# Designing a minibinder against ThiS

ThiS is a small sulfur carrier protein of bacterial thiamine biosynthesis, here taken from Pseudomonadota.

Target sequence: MITLTLNGEELQLEDNTNIVQLLQKLNLENKRLAVEINQQIVSRSDFNHHILQNQDKVEIVQAIGGGCNNQKY

The starting minibinder has 94 residues: LNKRLARRLSKELIGMLRRLKREEKDPSIKEAIQEIINFVKKVERDLVEGRLDRREIAEFVAYMLAKYDTPEAERVIIEAHSQLMKRIRIAEAN

Structure prediction before any mutation:
């Protein structure tokens, strides 16, 4: 078992959990999102290879198409 | 925060991005680079004025990755994010 922070809250996961498996547990696997781990964005092509570590700081941010705040970029 | 250093590092990143945009042949990637340039300018203003919300940076990246859905665009976006975050950390440390 590992403990990481997801969007500011602690989460326990089994050892050897990758990013795809995390997204599946959260029902986010088919969402348009960015995954930031320890202030670094992870490429989508690395999701199935990236093993989450104990004490990782994970931020998952969804792209909200047509959302008011995102339109100002 | 060293405001003069923050402005200098921002200008350097924007210059690198403008050069990259000129050399790029793919119009979609040129458009992505221009959006990144505009966002770097916004980050500089917010950082210098003490109102940078770092979640907005992650939200911008999520927006860009959704809009420009190719491996080539993804690499540009992720690299620009890395360079931007590095420069923010340098400006805050000095």
């Amino acid at each position: 078992m590992i403990t990481l922070t997801l969007n500011g809250e602690e989460l326990q996961l089994e050892d050897n959990t990758n990013i795809v498996q995390l997204l599946q547990k959260l029902n986010l696997e088919n969402k348009r999102l960015a995954v930031e781990i320890n202030q670094q964005i992870v490429s989508r092509s690395d999701f199935n290879h990236h093993i989450l570590q104990n004490q990782d700081k994970v931020e998952i941010v969804q792209a909200i198409g047509g959302g008011c705040n995102n339109q100002k970029y | 925060l060293n405001k003069r250093l923050a402005r200098r590092l921002s200008k350097e990143l924007i210059g690198m991005l403008r050069r990259l945009k000129r050399e790029e042949k793919d119009p979609s990637i040129k458009e992505a680079i221009q959006e990144i340039i505009n966002f770097v300018k916004k980050v500089e203003r917010d950082l210098v004025e003490g109102r940078l919300d770092r979640r907005e940076i992650a939200e911008f990246v999520a927006y860009m990755l959704a809009k420009y859905d190719t491996p080539e665009a993804e690499r540009v976006i992720i690299e620009a994010h890395s360079q931007l975050m590095k420069r923010i950390r340098i400006a805050e440390a000095n």

The site spans the target's strand residues Ala34, Glu36 and Val61, the neighbouring Arg32, and the stretch from Gln39 to Arg44. The binder faces it mainly with helices 3 and 4. All structures and binding effects described here are computed, and none has been measured.

Each candidate is made from the working design, the best so far, and its mutations carry forward only if it ranks higher. Residues belong to the binder unless assigned to the target.

## The faces of helices 3 and 4

E59I+E74K is a far poorer predicted binder than the start, with no reliable binding pose. In the starting design, Glu59 rests on target Val61, while Glu74 hydrogen bonds to target Ser43 and the backbone of target Arg44. Lysine cannot accept those bonds and brings positive charge near an arginine, which may be the larger problem.

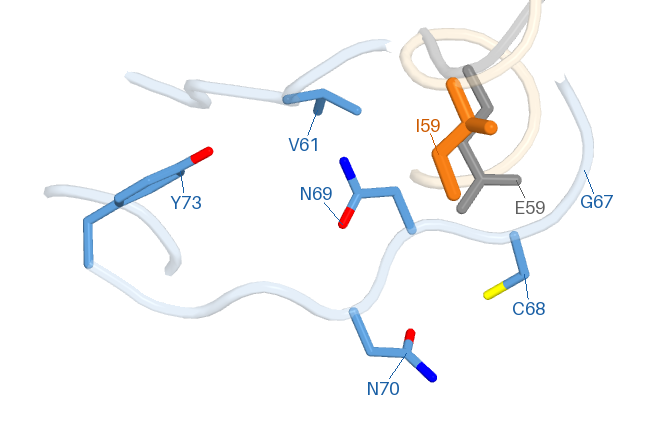
E59I near target Val61 and Tyr73, with the old side chain gray, the new one orange and target residues blue. Dashes in these pictures mark polar contacts in a single prediction; a bond that most other predictions lack is treated as absent in the text.

L52V+L65Q also ranks far lower, and its placement is uncertain. Leu52 lies in a loop without steady target contact, and Leu65 only grazes target Ala34 and Ile41. A polar amide may suit that nonpolar patch badly, although the loop mutation could also affect the fold.

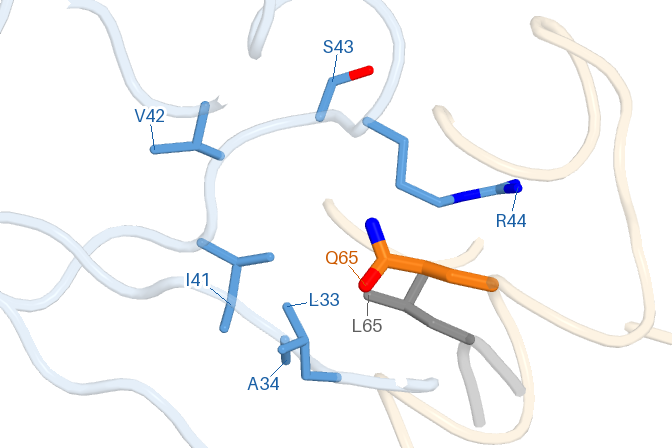
L65Q with target Leu33, Ala34 and Ile41.

F60L+H81R gives a much poorer predicted binder that settles into no dependable pose. Phe60 lies against target Tyr73 before the change, and His81 against target Ile41. Both rings are lost together, so either substitution could be responsible.

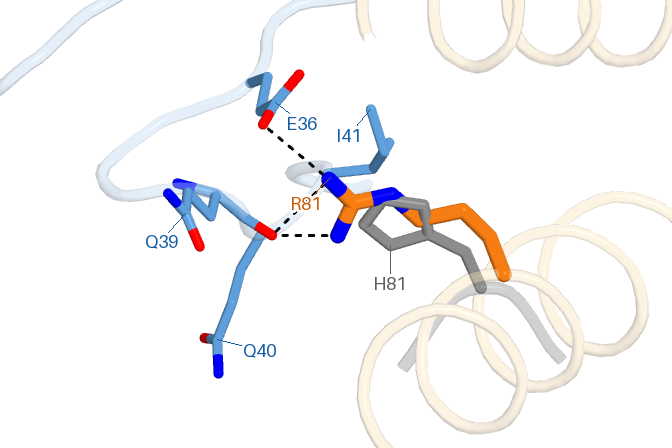
H81R with target Glu36, Gln39, Gln40 and Ile41.

E59F+L65F ranks higher and becomes the working design. Phe59 touches target Val61 just as glutamate does. Phe65, however, packs against target Ala34 and Ile41, which leucine hardly reaches, and its backbone hydrogen bonds to target Arg32. The binder's Val61 also gains contact with target Ala34. The larger ring plausibly fills the patch better.

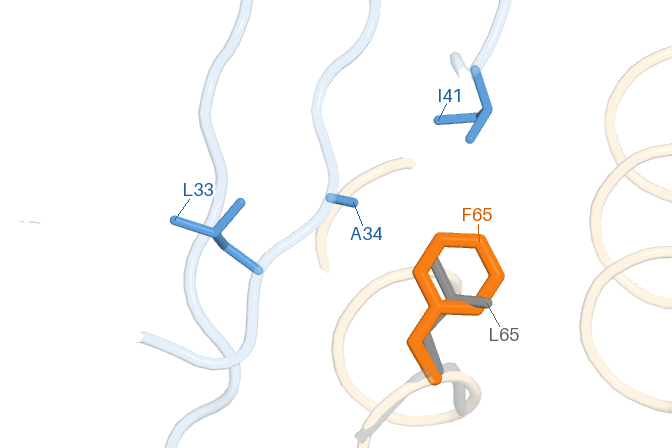
L65F with target Leu33, Ala34 and Ile41.

## Polar contacts around the nonpolar patch

With F59K+E74D, the design ranks far lower. Lys59 still touches target Val61. Asp74 forms a salt bridge with target Arg44 but gives up the hydrogen bonds to target Ser43 and the Arg44 backbone. Glutamate's extra methylene may be needed to reach them, in which case charge alone is insufficient.

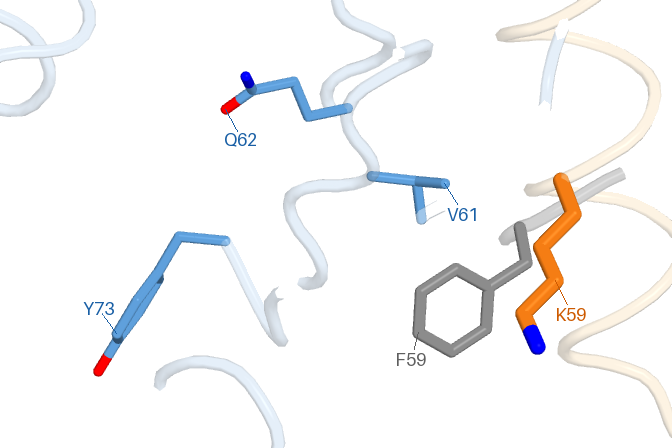
F59K with target Val61, Gln62 and Tyr73.

R55Y+F65M is a poorer predicted binder. Position 55 trades a salt bridge with target Glu59 for packing against target Lys72. Met65 touches target Arg44 instead of target Ala34 and Ile41, and the binder's Val61 loses target Ala34. Both the missing charge pair and the vacated patch could contribute.

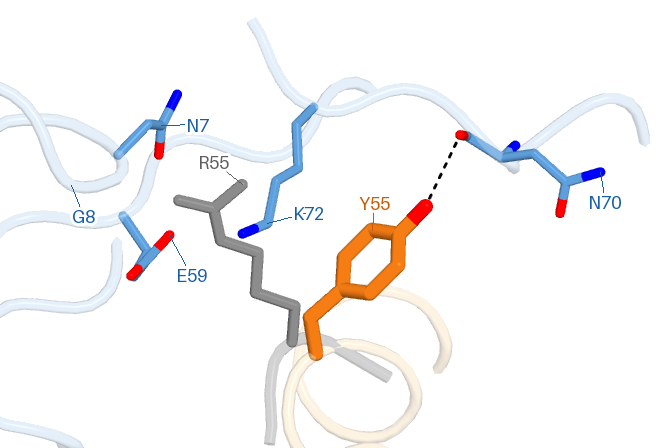
R55Y with target Asn7, Glu59 and Lys72.

R54K+F59E ranks about level with the working design and is not adopted. Lys54 brushes target Gln39, whereas Arg54 has no steady partner, and Glu59 keeps the contact with target Val61. Position 59 thus appears not to need a ring, which suggests that Phe65 supplies most of the earlier gain.

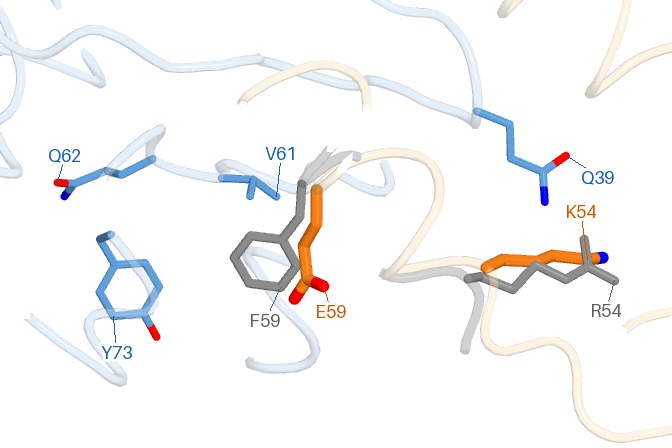
R54K+F59E with target Gln39, Val61 and Gln62.

A66L+E74Y ranks much lower and cannot be placed reliably on the target. In the working design, the Ala66 backbone hydrogen bonds to target Arg32, and Glu74 engages target Ser43 and Arg44. Both mutations put bulky, uncharged groups beside arginines, and tyrosine probably cannot reproduce the carboxylate's hydrogen bonds.

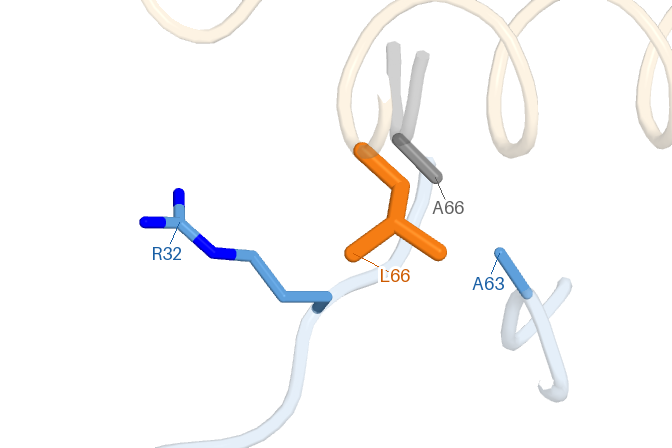
A66L with target Arg32 and Ala63.

## Helix 3 and the target's strands

A58V+A66D is a better predicted binder, and both mutations are carried forward. Ala58 touches only target Val61, whereas the branched Val58 also reaches target Glu36 and Glu59. Asp66 replaces a backbone hydrogen bond to target Arg32 with a salt bridge and rests against target Ala63. His81 also comes into contact with target Glu36. Fuller packing and complementary charge may both help.

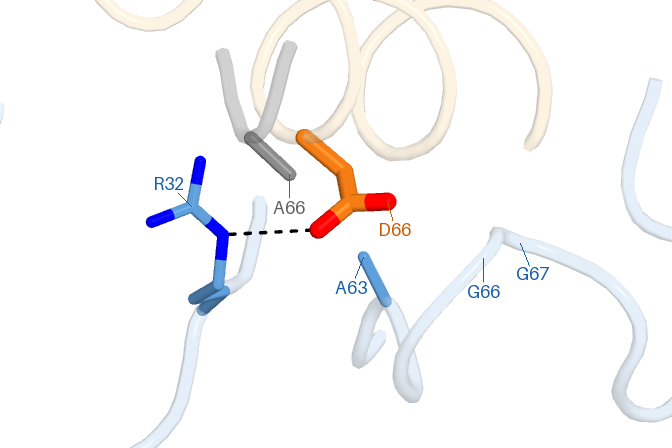
A66D with target Arg32 and Ala63.

R54Y+F65V ranks lower. Tyr54 loses a faint contact with target Gln39. Val65 only skims target Leu33, giving up the packing on target Ala34 and Ile41 and the bond to target Arg32. Arg55 also loses a hydrogen bond to the backbone of target Asn7. Valine seems too short to span the patch.

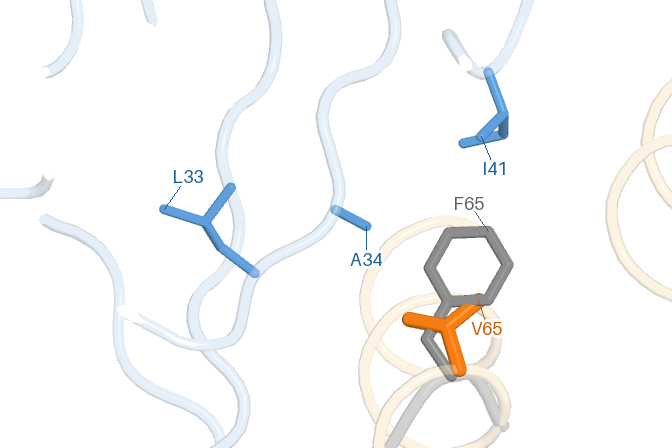
F65V with target Leu33, Ala34 and Ile41.

F65E+M85Y yields a far poorer predicted binder with no trustworthy pose. It replaces the ring covering target Ala34 and Ile41, along with the methionine lying against target Gln39. Burying a carboxylate on nonpolar surface is costly and is a likely cause, though Tyr85 may add to the loss.

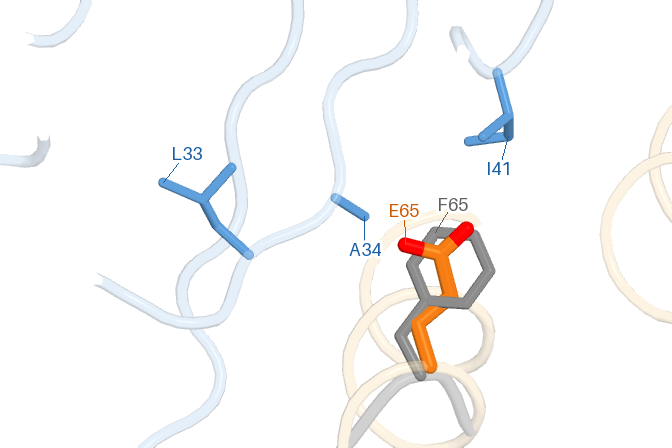
F65E, laid onto the earlier design's pose, with target Leu33, Ala34 and Ile41.

## Helix 4 and the target's Gln39 to Arg44 stretch

K42Q+E74L ranks far lower. Position 42 has no steady target contact before or after. Leu74 has none either, so the hydrogen bonds to target Ser43 and Arg44 disappear, as does the bond from Arg55 to target Asn7. Leucine has no polar group to offer, which points again to the glutamate's importance.

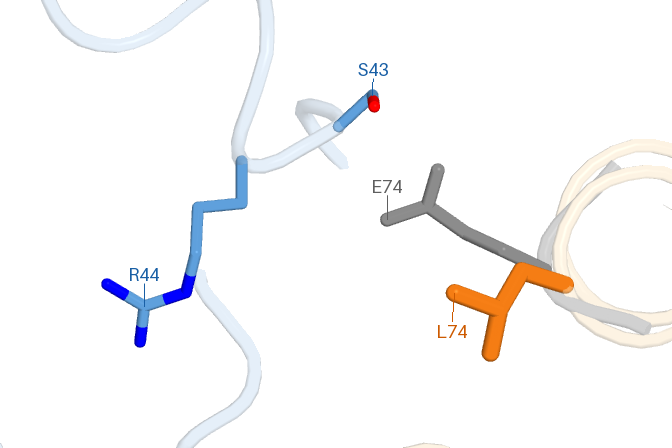
E74L with target Ser43 and Arg44.

For F39L+M85F, the result is a poorer predicted binder. Neither Phe39 nor Leu39, in helix 2, holds a steady target contact in this comparison, and Phe85 meets target Gln39 as methionine does. The contacts do not explain the drop.

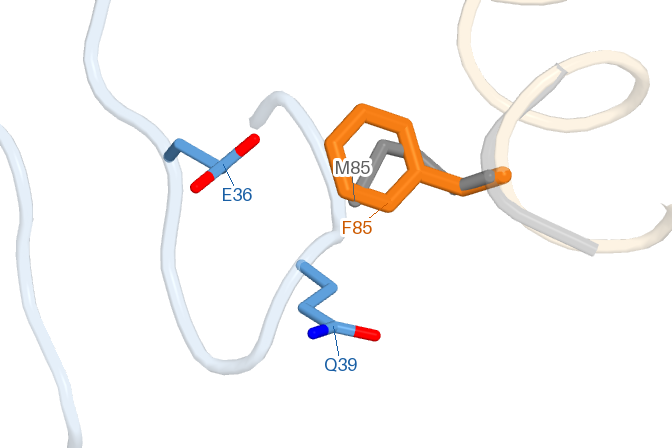
M85F with target Glu36 and Gln39.

## The beginning of helix 3

R55L+E56P ranks lower. Arg55 pairs with target Glu59 and hydrogen bonds to the backbone of target Asn7, while Leu55 merely rests on target Lys72. His81 also loses target Glu36. Position 56 has no steady contact either way, but proline could disturb the helix, so the lost arginine may not be the whole cause.

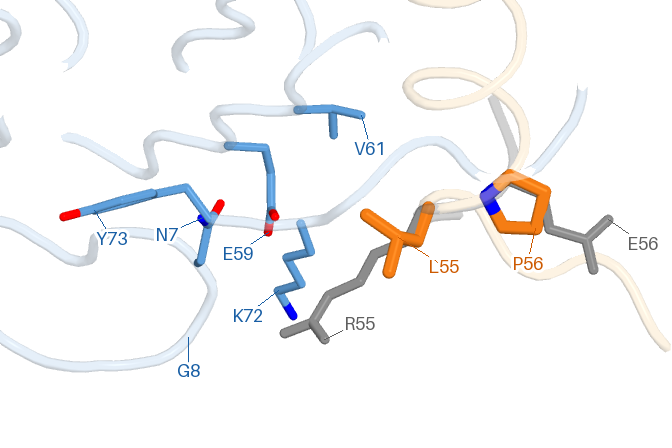
R55L+E56P with target Asn7, Glu59 and Lys72.

E56I+V58Y is a much poorer predicted binder, and no convincing pose emerges. Glu56 has no steady partner, whereas Val58 sits among target Glu36, Glu59 and Val61. A tyrosine ring is probably too large for that space.

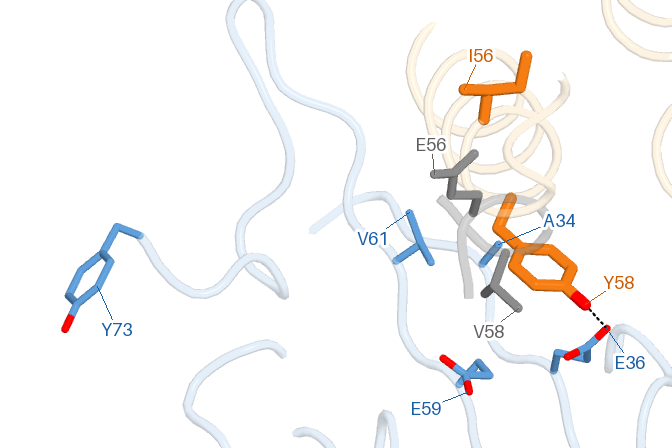
E56I+V58Y with target Glu36, Glu59 and Val61.

V58N+D66Q likewise ranks far lower. Asn58 gains a hydrogen bond to target Glu36 and still touches target Val61, but no longer reaches target Glu59. Neutral Gln66 holds target Arg32 through a backbone hydrogen bond instead of a salt bridge. Arg55 loses both polar contacts, and His81 loses target Glu36. The new bond seems a poor exchange for two charge pairs.

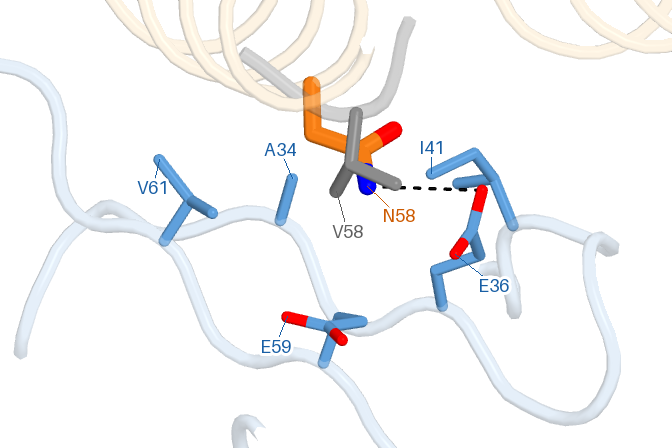
V58N with target Glu36, Glu59 and Val61.

R54K+F59E, now made in a design carrying Val58 and Asp66, ranks higher and becomes the working design. Lysine grazes target Gln39 as arginine does, and glutamate, like phenylalanine, rests on target Val61. These contacts do not account for the gain, and since the same pair makes no clear difference earlier, its benefit may depend on the background.

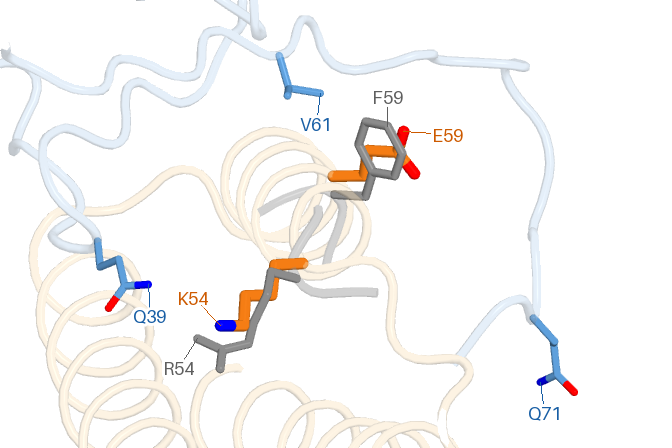
R54K+F59E with target Gln39, Val61 and Gln71.

## The resulting interface

The best design overall carries R54K+A58V+L65F+A66D, with position 59 back at its original glutamate. It is a far better predicted binder than the start, and its interface is modelled with confidence.

Final sequence: LNKRLARRLSKELIGMLRRLKREEKDPSIKEAIQEIINFVKKVERDLVEGRLDKREIVEFVAYMFDKYDTPEAERVIIEAHSQLMKRIRIAEAN

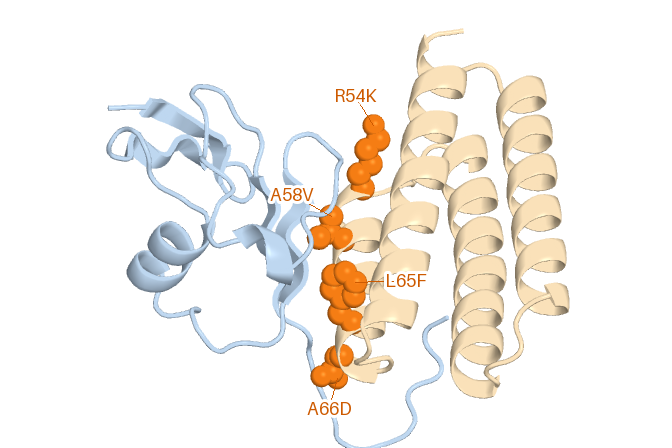
The final complex, with the target pale blue, the binder pale orange and side chains that differ from the start as orange spheres.

## What ThiS wants from a binder

The predictions favor a well-filled nonpolar centre. Position 65 is best served by phenylalanine over target Ala34 and Ile41, and position 58 by a compact valine against target Val61. The binder's Val61, Ala62 and Ile78 complete this surface, although they remain untested.

Around that centre, the predictions favor specific polar partners: Glu74 for target Ser43 and the Arg44 backbone, Asp66 for target Arg32, and Arg55 for target Glu59. In the final model, Asp69 also pairs with target Arg32, His81 hydrogen bonds to target Glu36, and Met85 and Arg89 meet target Gln39. Position 59 accepts glutamate or phenylalanine.

Because mutations come in pairs, individual contributions remain inferences. On that basis, the predictions argue against replacing Glu74, even with aspartate, against smaller or polar residues at 65, against bulky or polar ones at 58, and against removing the charges at 55 and 66.